The starting design is a 65-residue minibinder that lays two helices against a mostly helical face of its target, a GatB/YqeY domain-containing protein from Actinomycetota.

Target sequence: MDLKNKLQLDMKNALKAASKSDEEKLKLSTLRLLMAEIKNVEIAEKKELSNEEIIEVISRQVKKQKEAIESYNKAERKELAQKEQKEMHILQTYMPAQLTEQEVREVVVSVLKDMGAMGPQDMGKVIKGVMACLKGRADGKMVNELVRELIEKGS

Starting design: NPLGLSDGQIDLLRQIAREFRQMLRHWARRFEETSDGDKAEQAVERMIATLEEAAQYLEWFFEDN

In silico complex, binder last:
């Protein structure tokens, strides 16, 4: 399904429900801001964004939201942190299914096997190969930790 | 009420109207303030996009009334 069309359909449904539901009102506001940012990028780059490019926009927004949540928690602004977390969770539903730690581990093992017994000096090369296989379906921090763990385990 | 809307629907419509007004003012100001032709064109495109979004919201809002 075209991701832009799904976002628009979900905005329409949220708009029709927002007068009676604070949750739908938050969803409407969240999706409206995302669609505005998508349009901003399309205008700046003079092109329509593909599904993959829209997912990148969502990923950048989620990263900003994670940083804002940490900042709000440090400032003891719990209500703002909770609202931001709800908005982030809404956006995350449009991202592709993320691989589990075990699924990522299996990819790391496969890449290490294909490259031959790699040592710590090859960690960057292994991480690069793993990230290419995963195509953004796993967190880079988790990949780094798993590659380090499995290289050390095999040494 | 002359539109046949609930109080909650009227409040939502008022909020949406305020948000679109603020967005249009923002991009109109950017257009007026820039001497860069590409930035001016982008500001106009964003004003057009804002108006198109507002029209779409009104169409959706009243579609099944």
């Amino acid at each position: 399904m075209d991701l832009k069309n799904k976002l628009q359909l979900d905005m329409k449904n949220a708009l029709k429900a927002a007068s009676k539901s604070d949750e739908e009102k938050l969803k409407l506001s969240t999706l409206r801001l995302l669609m505005a940012e998508i349009k901003n990028v399309e205008i700046a780059e003079k092109k329509e964004l593909s599904n993959e490019e829209i997912i990148e926009v969502i990923s950048r927004q989620v990263k900003k939201q994670k940083e804002a949540i940490e900042s709000y928690n440090k400032a003891e602004r719990k209500e703002l942190a909770q609202k931001e977390q709800k908005e982030m969770h809404i956006l995350q539903t449009y991202m592709p299914a993320q691989l589990t730690e075990q699924e990522v581990r299996e990819v790391v093992v496969s890449v290490l096997k294909d490259m031959g017994a790699m040592g710590p000096q090859d960690m960057g090369k292994v991480i690069k190969g793993v990230m290419a296989c995963l195509k953004g379906r796993a967190d880079g921090k988790m990949v780094n930790e798993l590659v380090r763990e499995l290289i050390e385990k095999g040494s | 009420n002359p539109l046949g809307l609930s109080d909650g629907q009227i409040d939502l419509l008022r909020q949406i109207a305020r948000e679109f007004r603020q967005m249009l003012r923002h991009w109109a100001r950017r257009f007026e303030e820039t001497s860069d032709g590409d930035k001016a064109e982008q500001a106009v495109e964003r004003m057009i996009a804002t108006l198109e979004e507002a029209a779409q919201y009104l169409e959706w809002f009243f579609e099944d009334n």

The binder's first helix touches target Ala18, Ser19 and Lys25. Its second runs from target Ile43 and Asn40 to Met11 and Leu15, and both helices form salt bridges with target Arg32. All structures and binding outcomes here are computed, not measured. Each trial alters the working design, the best so far, and its replacements carry forward only if predicted binding improves.

## Trial 1

Problem: Should we expect Glu19→Thr with Trp60→Gln to boost binding?

Solution: No, expect a steep decline. Binder Glu19 forms a salt bridge with target Arg32, and Trp60 covers target Met11, Lys12 and Leu15. Removing the charge, the broad ring or both could explain the loss, but the variant cannot be placed reliably, so its contacts are unknown.

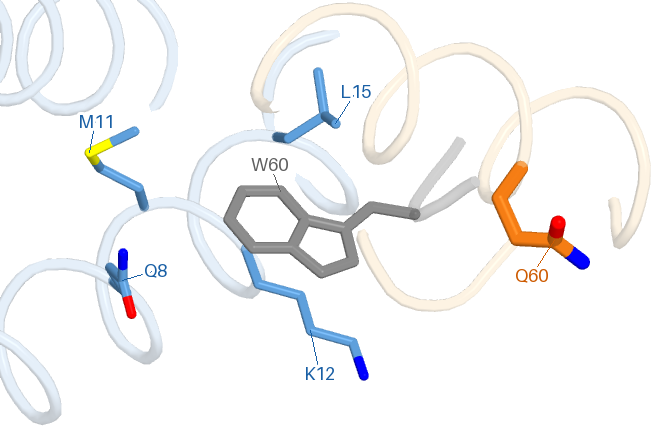
Trp60→Gln overlaid on the earlier pose, with the old side chain gray, the new one orange, and target Gln8, Met11, Lys12 and Leu15 blue. Each close-up shows one of several predicted models, with close polar atoms joined by dashes; a bond that most other predictions lack is treated as absent in the text.

## Trial 2

Problem: What happens to binding when the binder carries Glu53→Gln?

Solution: It probably stays level. This second-helix position gives up its salt bridge to target Arg32, and glutamine only grazes target Met11, Arg32 and Met35. The charge here appears dispensable.

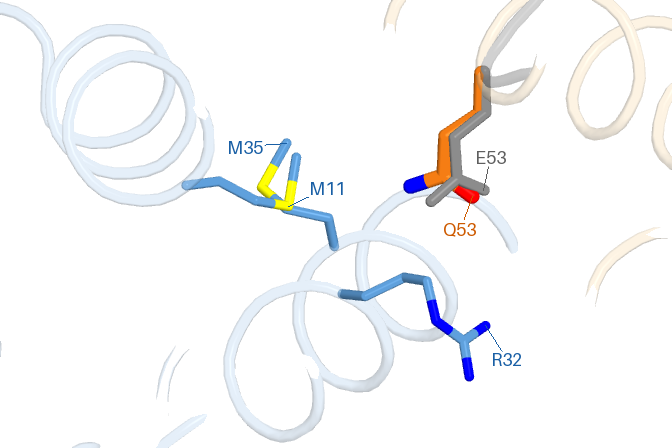
Glu53→Gln beside target Met11, Arg32 and Met35.

## Trial 3

Problem: Is the Gln9→Glu variant worth pursuing?

Solution: Not for binding, which is predicted to be unchanged. Gln9, early in the first helix, rests against target Ser19, a loop residue that glutamate hardly reaches. That contact seems to contribute little.

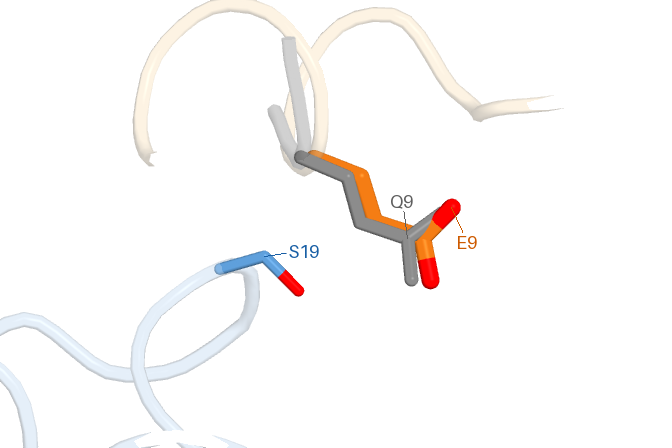
Gln9→Glu near target Ser19.

## Trial 4

Problem: True or false: Phe20→Thr would outperform the working design.

Solution: True, it is predicted to bind better. On the first helix, phenylalanine only brushes target Arg32, whereas threonine hydrogen-bonds to it. The backbone of binder Ile16 also gains a bond to that arginine, and binder Glu19 gains one to target Ser29. A small polar side chain may let the helix settle more snugly. Thr20 is kept.

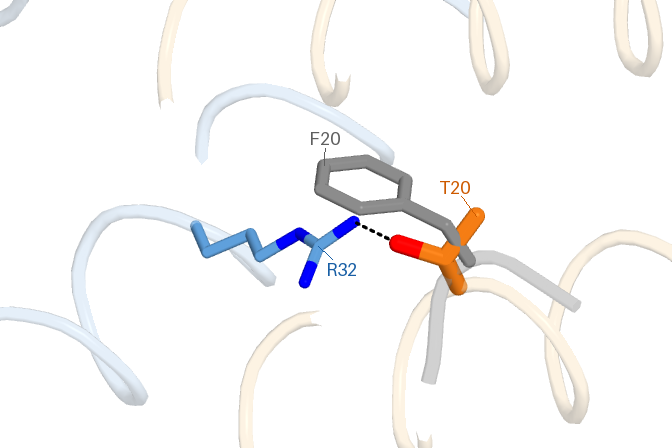
Phe20→Thr beside target Arg32.

## Trial 5

Problem: Should we expect Ala54→Pro to strengthen binding?

Solution: No, expect a decline. Either residue scarcely meets target Arg32, but proline lacks a backbone amide hydrogen and probably distorts the second helix. Consistent with this, binder Arg46 loses a hydrogen bond to target Asn40, and binder Tyr57 slips off target Leu15.

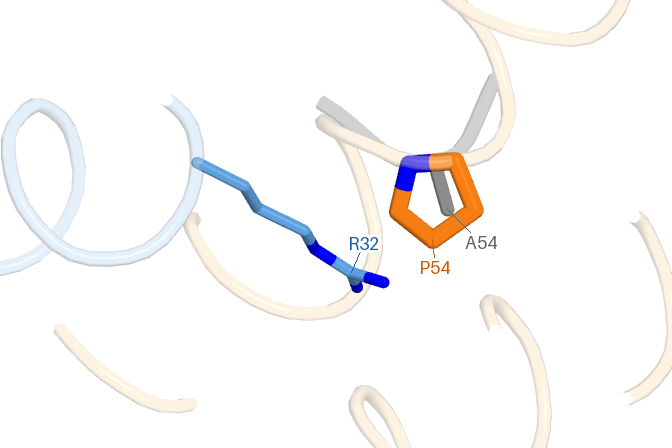
Ala54→Pro near target Arg32.

## Trial 6

Problem: What happens to binding with Arg46→Met?

Solution: It probably improves. Arginine, on the second helix, hydrogen-bonds to target Asn40 and lies against Asn40 and Ile43. Methionine gives up those bonds but extends the packing to target Ala36 and Lys39, while binder Gln42 takes over bonding to target Asn40. A flexible, nonpolar chain seems to suit this patch, which includes lysine's hydrocarbon stem. Met46 joins the working design.

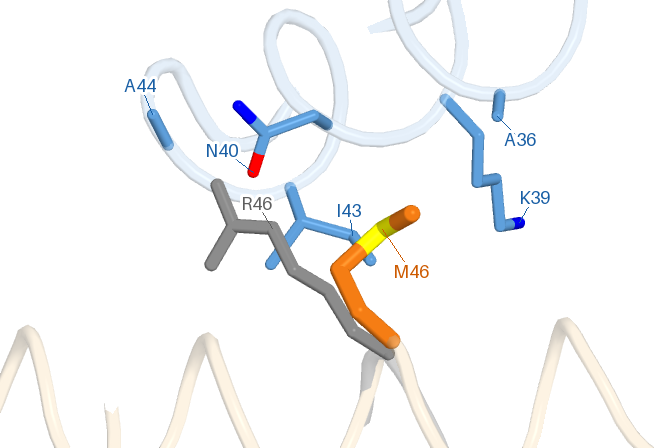
Arg46→Met among target Ala36, Lys39, Asn40, Ile43 and Ala44.

## Trial 7

Problem: Is Met46→His worth pursuing for binding?

Solution: No, predicted binding is far worse. Histidine hydrogen-bonds to target Asn40 but, like arginine, leaves target Ala36 and Lys39 uncovered. The first helix also loses hydrogen bonds to target Lys25, Ser29 and Arg32. Nonpolar coverage appears more valuable at binder position 46 than a polar bond.

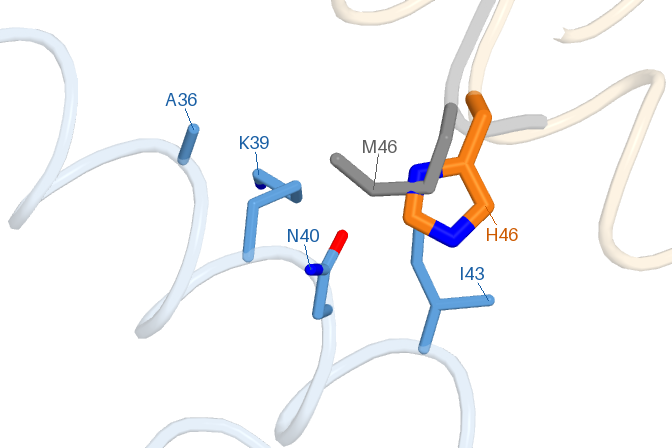
Met46→His among target Ala36, Lys39, Asn40 and Ile43.

## Trial 8

Problem: True or false: Glu53→Gln with Tyr57→Leu would outperform the working design.

Solution: True, the pair is predicted to bind better. Gln53 trades a salt bridge for hydrogen bonds to the side chain and backbone of target Arg32. One turn along, Leu57 retains tyrosine's contacts with target Met11 and Arg32 but releases target Leu15, which binder Leu12 now touches.

Glu53→Gln alone makes no difference in the starting design, so the smaller leucine may help glutamine approach, although neither replacement is isolated here. Both carry forward.

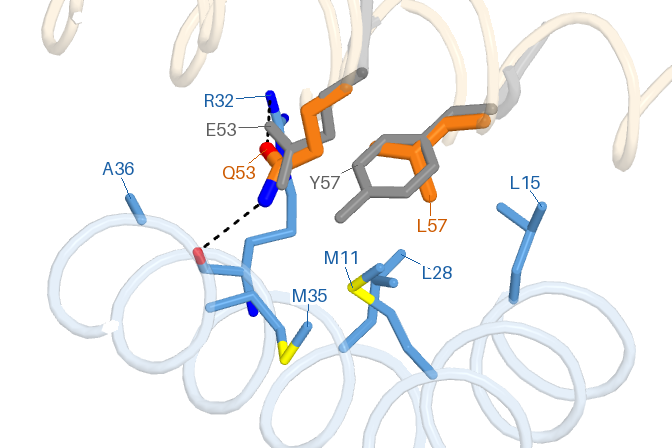
Tyr57→Leu and Glu53→Gln with target Met11, Leu15, Leu28, Arg32, Met35 and Ala36.

## Trial 9

Problem: Should we expect Gln15→Leu to boost binding?

Solution: No, expect no change. This first-helix position loses its hydrogen bond to the backbone of target Lys25 but still leans on that residue. The bond appears unnecessary.

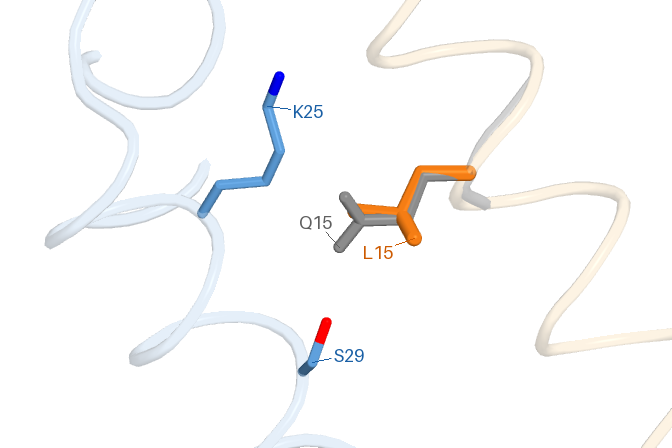
Gln15→Leu beside target Lys25 and Ser29.

## Trial 10

Problem: How does binding respond when the binder carries Ile16→Tyr and Ala54→Glu?

Solution: It probably deteriorates sharply. Tyr16 keeps the backbone bond to target Arg32 and adds packing against target Leu15 and Leu28. Glu54 forms a salt bridge with the same arginine, which alanine hardly reaches. These added contacts do not explain the loss. Crowding or a partly buried charge is possible, but neither replacement can be singled out.

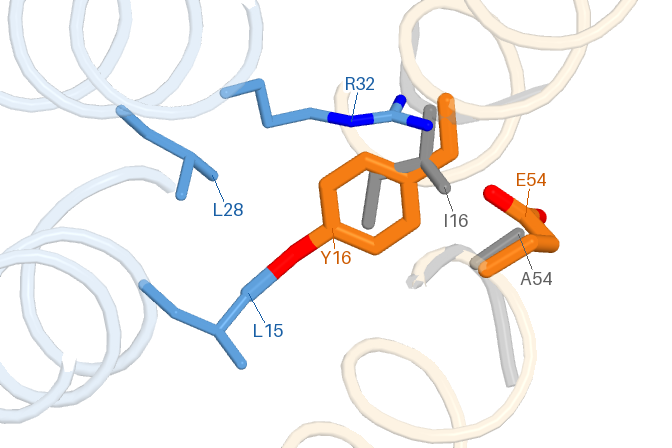
Ile16→Tyr and Ala54→Glu with target Leu15, Leu28 and Arg32.

## Trial 11

Problem: Is the Ile16→His variant worth pursuing?

Solution: Not for binding, which is modelled as about the same. Histidine preserves the backbone bond to target Arg32 and adds one from its side chain, while binder Asp11 gains a salt bridge to target Lys25. The cost of stripping water from these polar groups may cancel the benefit.

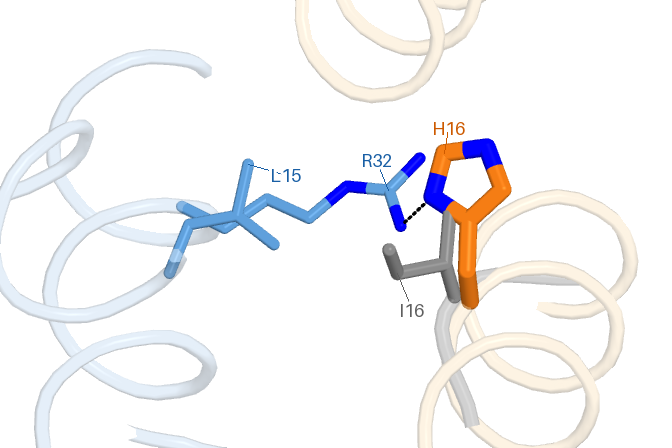
Ile16→His beside target Leu15 and Arg32.

## Trial 12

Problem: True or false: Gln42→Tyr with Leu57→Tyr would bind better than the working design.

Solution: False, it is predicted to bind far worse. Tyr42 preserves glutamine's contacts with target Asn40, Ile43 and Ala44, and Tyr57 adds target Leu15 and Leu28 to leucine's contacts. However, binder Met46 leaves target Ala36, binder Gln53 loses its bond to the backbone of target Arg32, and binder Trp60 leaves target Leu15. Extra bulk at either position may unseat the second helix.

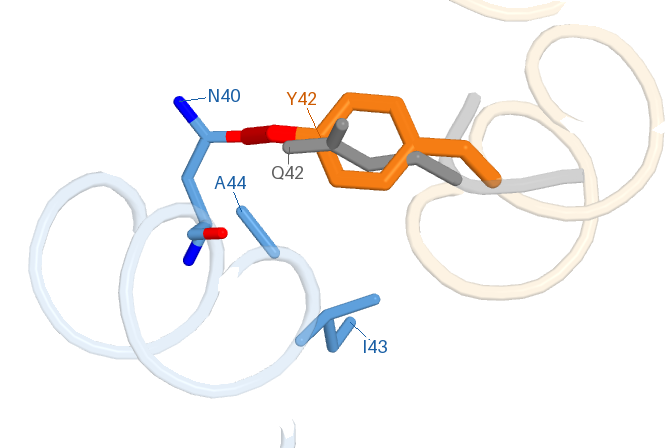
Gln42→Tyr beside target Asn40, Ile43 and Ala44.

## Trial 13

Problem: Should we expect Phe61→His to improve binding?

Solution: No, expect much the same. Late in the second helix, either ring only skims target Leu15, which may be why making it more polar matters little.

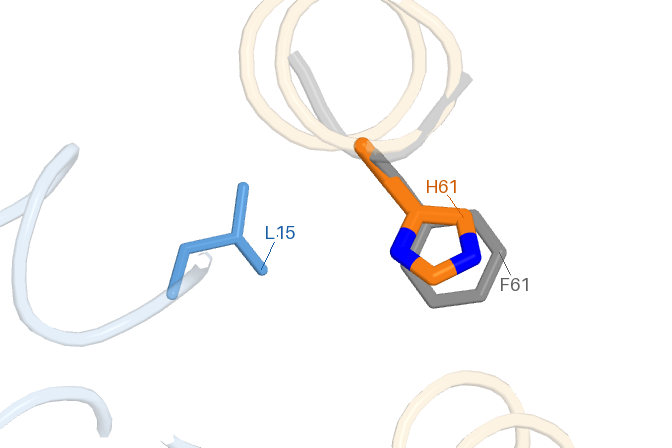
Phe61→His near target Leu15.

## Trial 14

Problem: What happens to binding with Gly8→Ser and Trp27→Gln, both in the first helix?

Solution: It probably holds steady. Serine turns glycine's faint contact with target Ser19 into packing and a hydrogen bond to its backbone. Gln27 loses tryptophan's contact with target Asn40, although binder Arg30 now bonds there. The gains and loss may offset each other, or all may be minor.

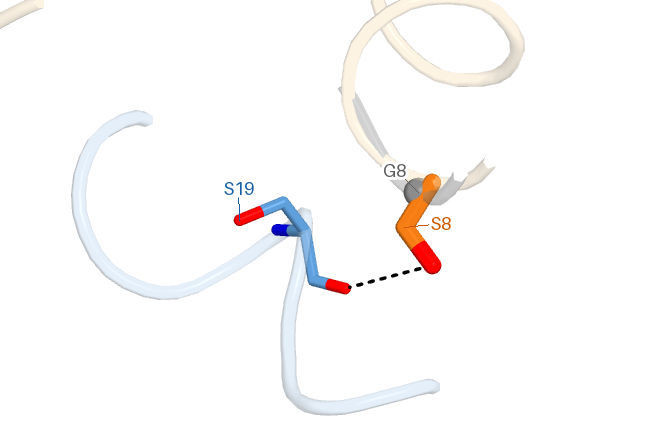
Gly8→Ser beside target Ser19.

## Trial 15

Problem: Is Glu52→Arg worth pursuing?

Solution: Not for binding, where no change is predicted. Neither side chain makes lasting contact with the target from this second-helix position, which likely explains why reversing the charge is tolerated.

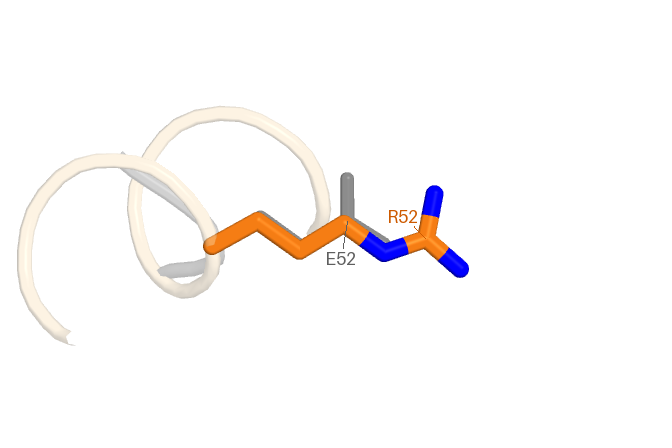
Glu52→Arg, with no target residue close enough to draw.

## Trial 16

Problem: True or false: Gln15→Phe with Ile16→Leu would outperform the working design.

Solution: False, the two are predicted to tie. Phe15 loses glutamine's hydrogen bond but lies against target Lys25 and Ser29. Leu16 retains the bond to target Arg32, which comes from the binder's backbone and so needs no particular side chain.

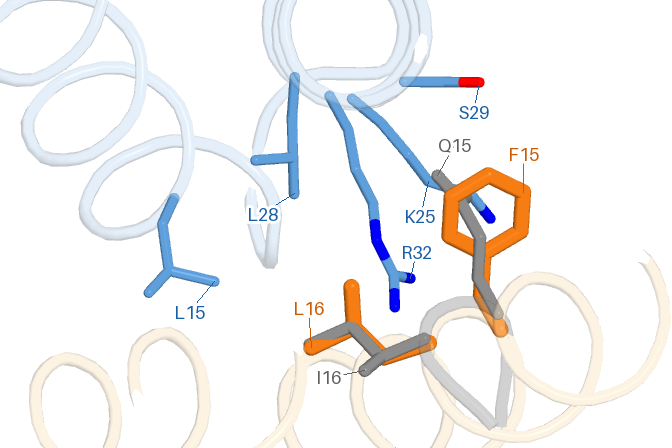
Gln15→Phe and Ile16→Leu with target Leu15, Lys25, Leu28, Ser29 and Arg32.

## Trial 17

Problem: Should we expect Gln15→Glu to boost binding?

Solution: No, expect no change. Despite their opposite charges, glutamate makes only glancing contact with target Lys25, losing glutamine's hydrogen bond and packing. As with leucine and phenylalanine, binder position 15 looks permissive.

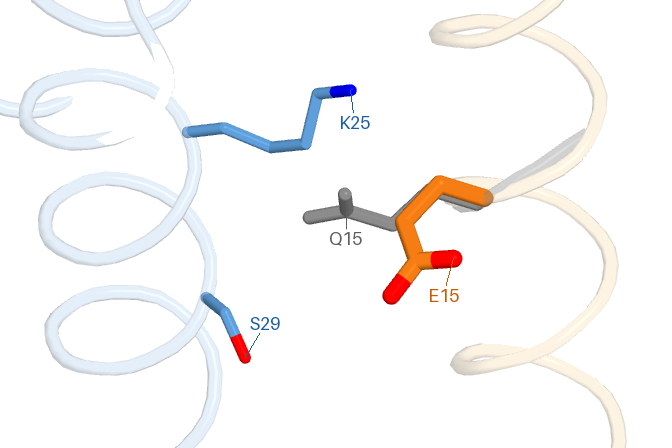
Gln15→Glu near target Lys25 and Ser29.

## Trial 18

Problem: What happens to binding when the binder carries Leu12→Trp and Asp64→Tyr?

Solution: It probably weakens greatly. First-helix Leu12 fits against target Leu15 and Ala18, and tryptophan spreads further, onto target Ser19, Lys25 and Leu28. In the binder's tail, Asp64 scarcely meets target Lys16, whereas tyrosine rests on target Lys12 and Lys16. The wider contacts leave the loss unexplained, though either large ring might strain the fit.

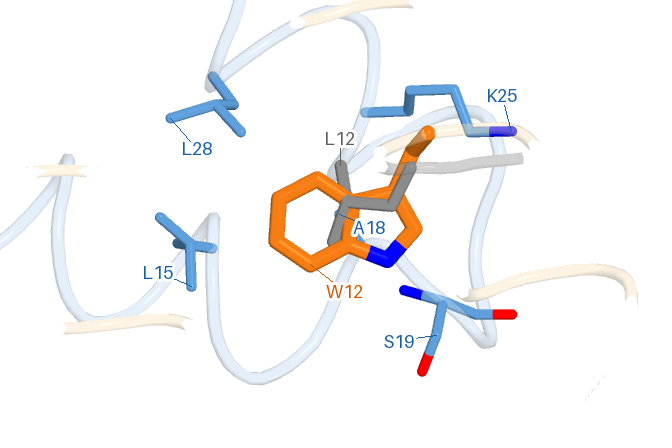
Leu12→Trp among target Leu15, Ala18, Ser19, Lys25 and Leu28.

## What this target wants

The best design overall comes from trial 8. It carries Phe20→Thr, Arg46→Met, Glu53→Gln and Tyr57→Leu, and is predicted to bind far better than the start, with a confidently modelled interface.

Final design: NPLGLSDGQIDLLRQIARETRQMLRHWARRFEETSDGDKAEQAVEMMIATLEQAAQLLEWFFEDN

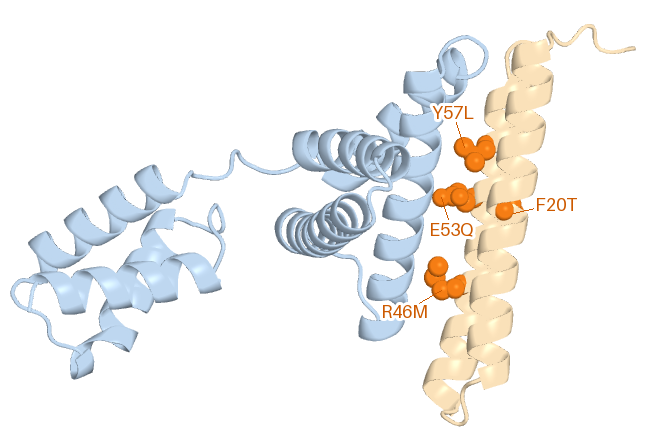
The whole final complex, with the target pale blue, the binder pale orange and the side chains that differ from the start as orange spheres.

The predictions favor a binder that surrounds target Arg32 with polar partners: acidic Glu19, small Thr20, neutral Gln53 and the backbone of residue 16. They favor nonpolar packing on either side. Flexible binder Met46 covers target Ala36, Lys39 and Ile43, while binder Gln42 bonds to target Asn40. At the other end, binder Leu57, favored together with Gln53, meets target Met11, and binder Trp60 spans target Gln8, Met11, Lys12 and Leu15. The importance of Glu19 and Trp60 is tested only as a pair.

Binder positions 9, 15, 52 and 61 tolerate the replacements tried, without predicted gain. The predictions disfavor proline at helical position 54, histidine or arginine in place of Met46, and the paired replacements that bring large rings to positions 12 and 64, to 42 and 57, or to 16 alongside Glu54. Those bulky side chains reach more of the target, yet predicted binding falls steeply, which suggests that the seating of both helices matters more than added contact.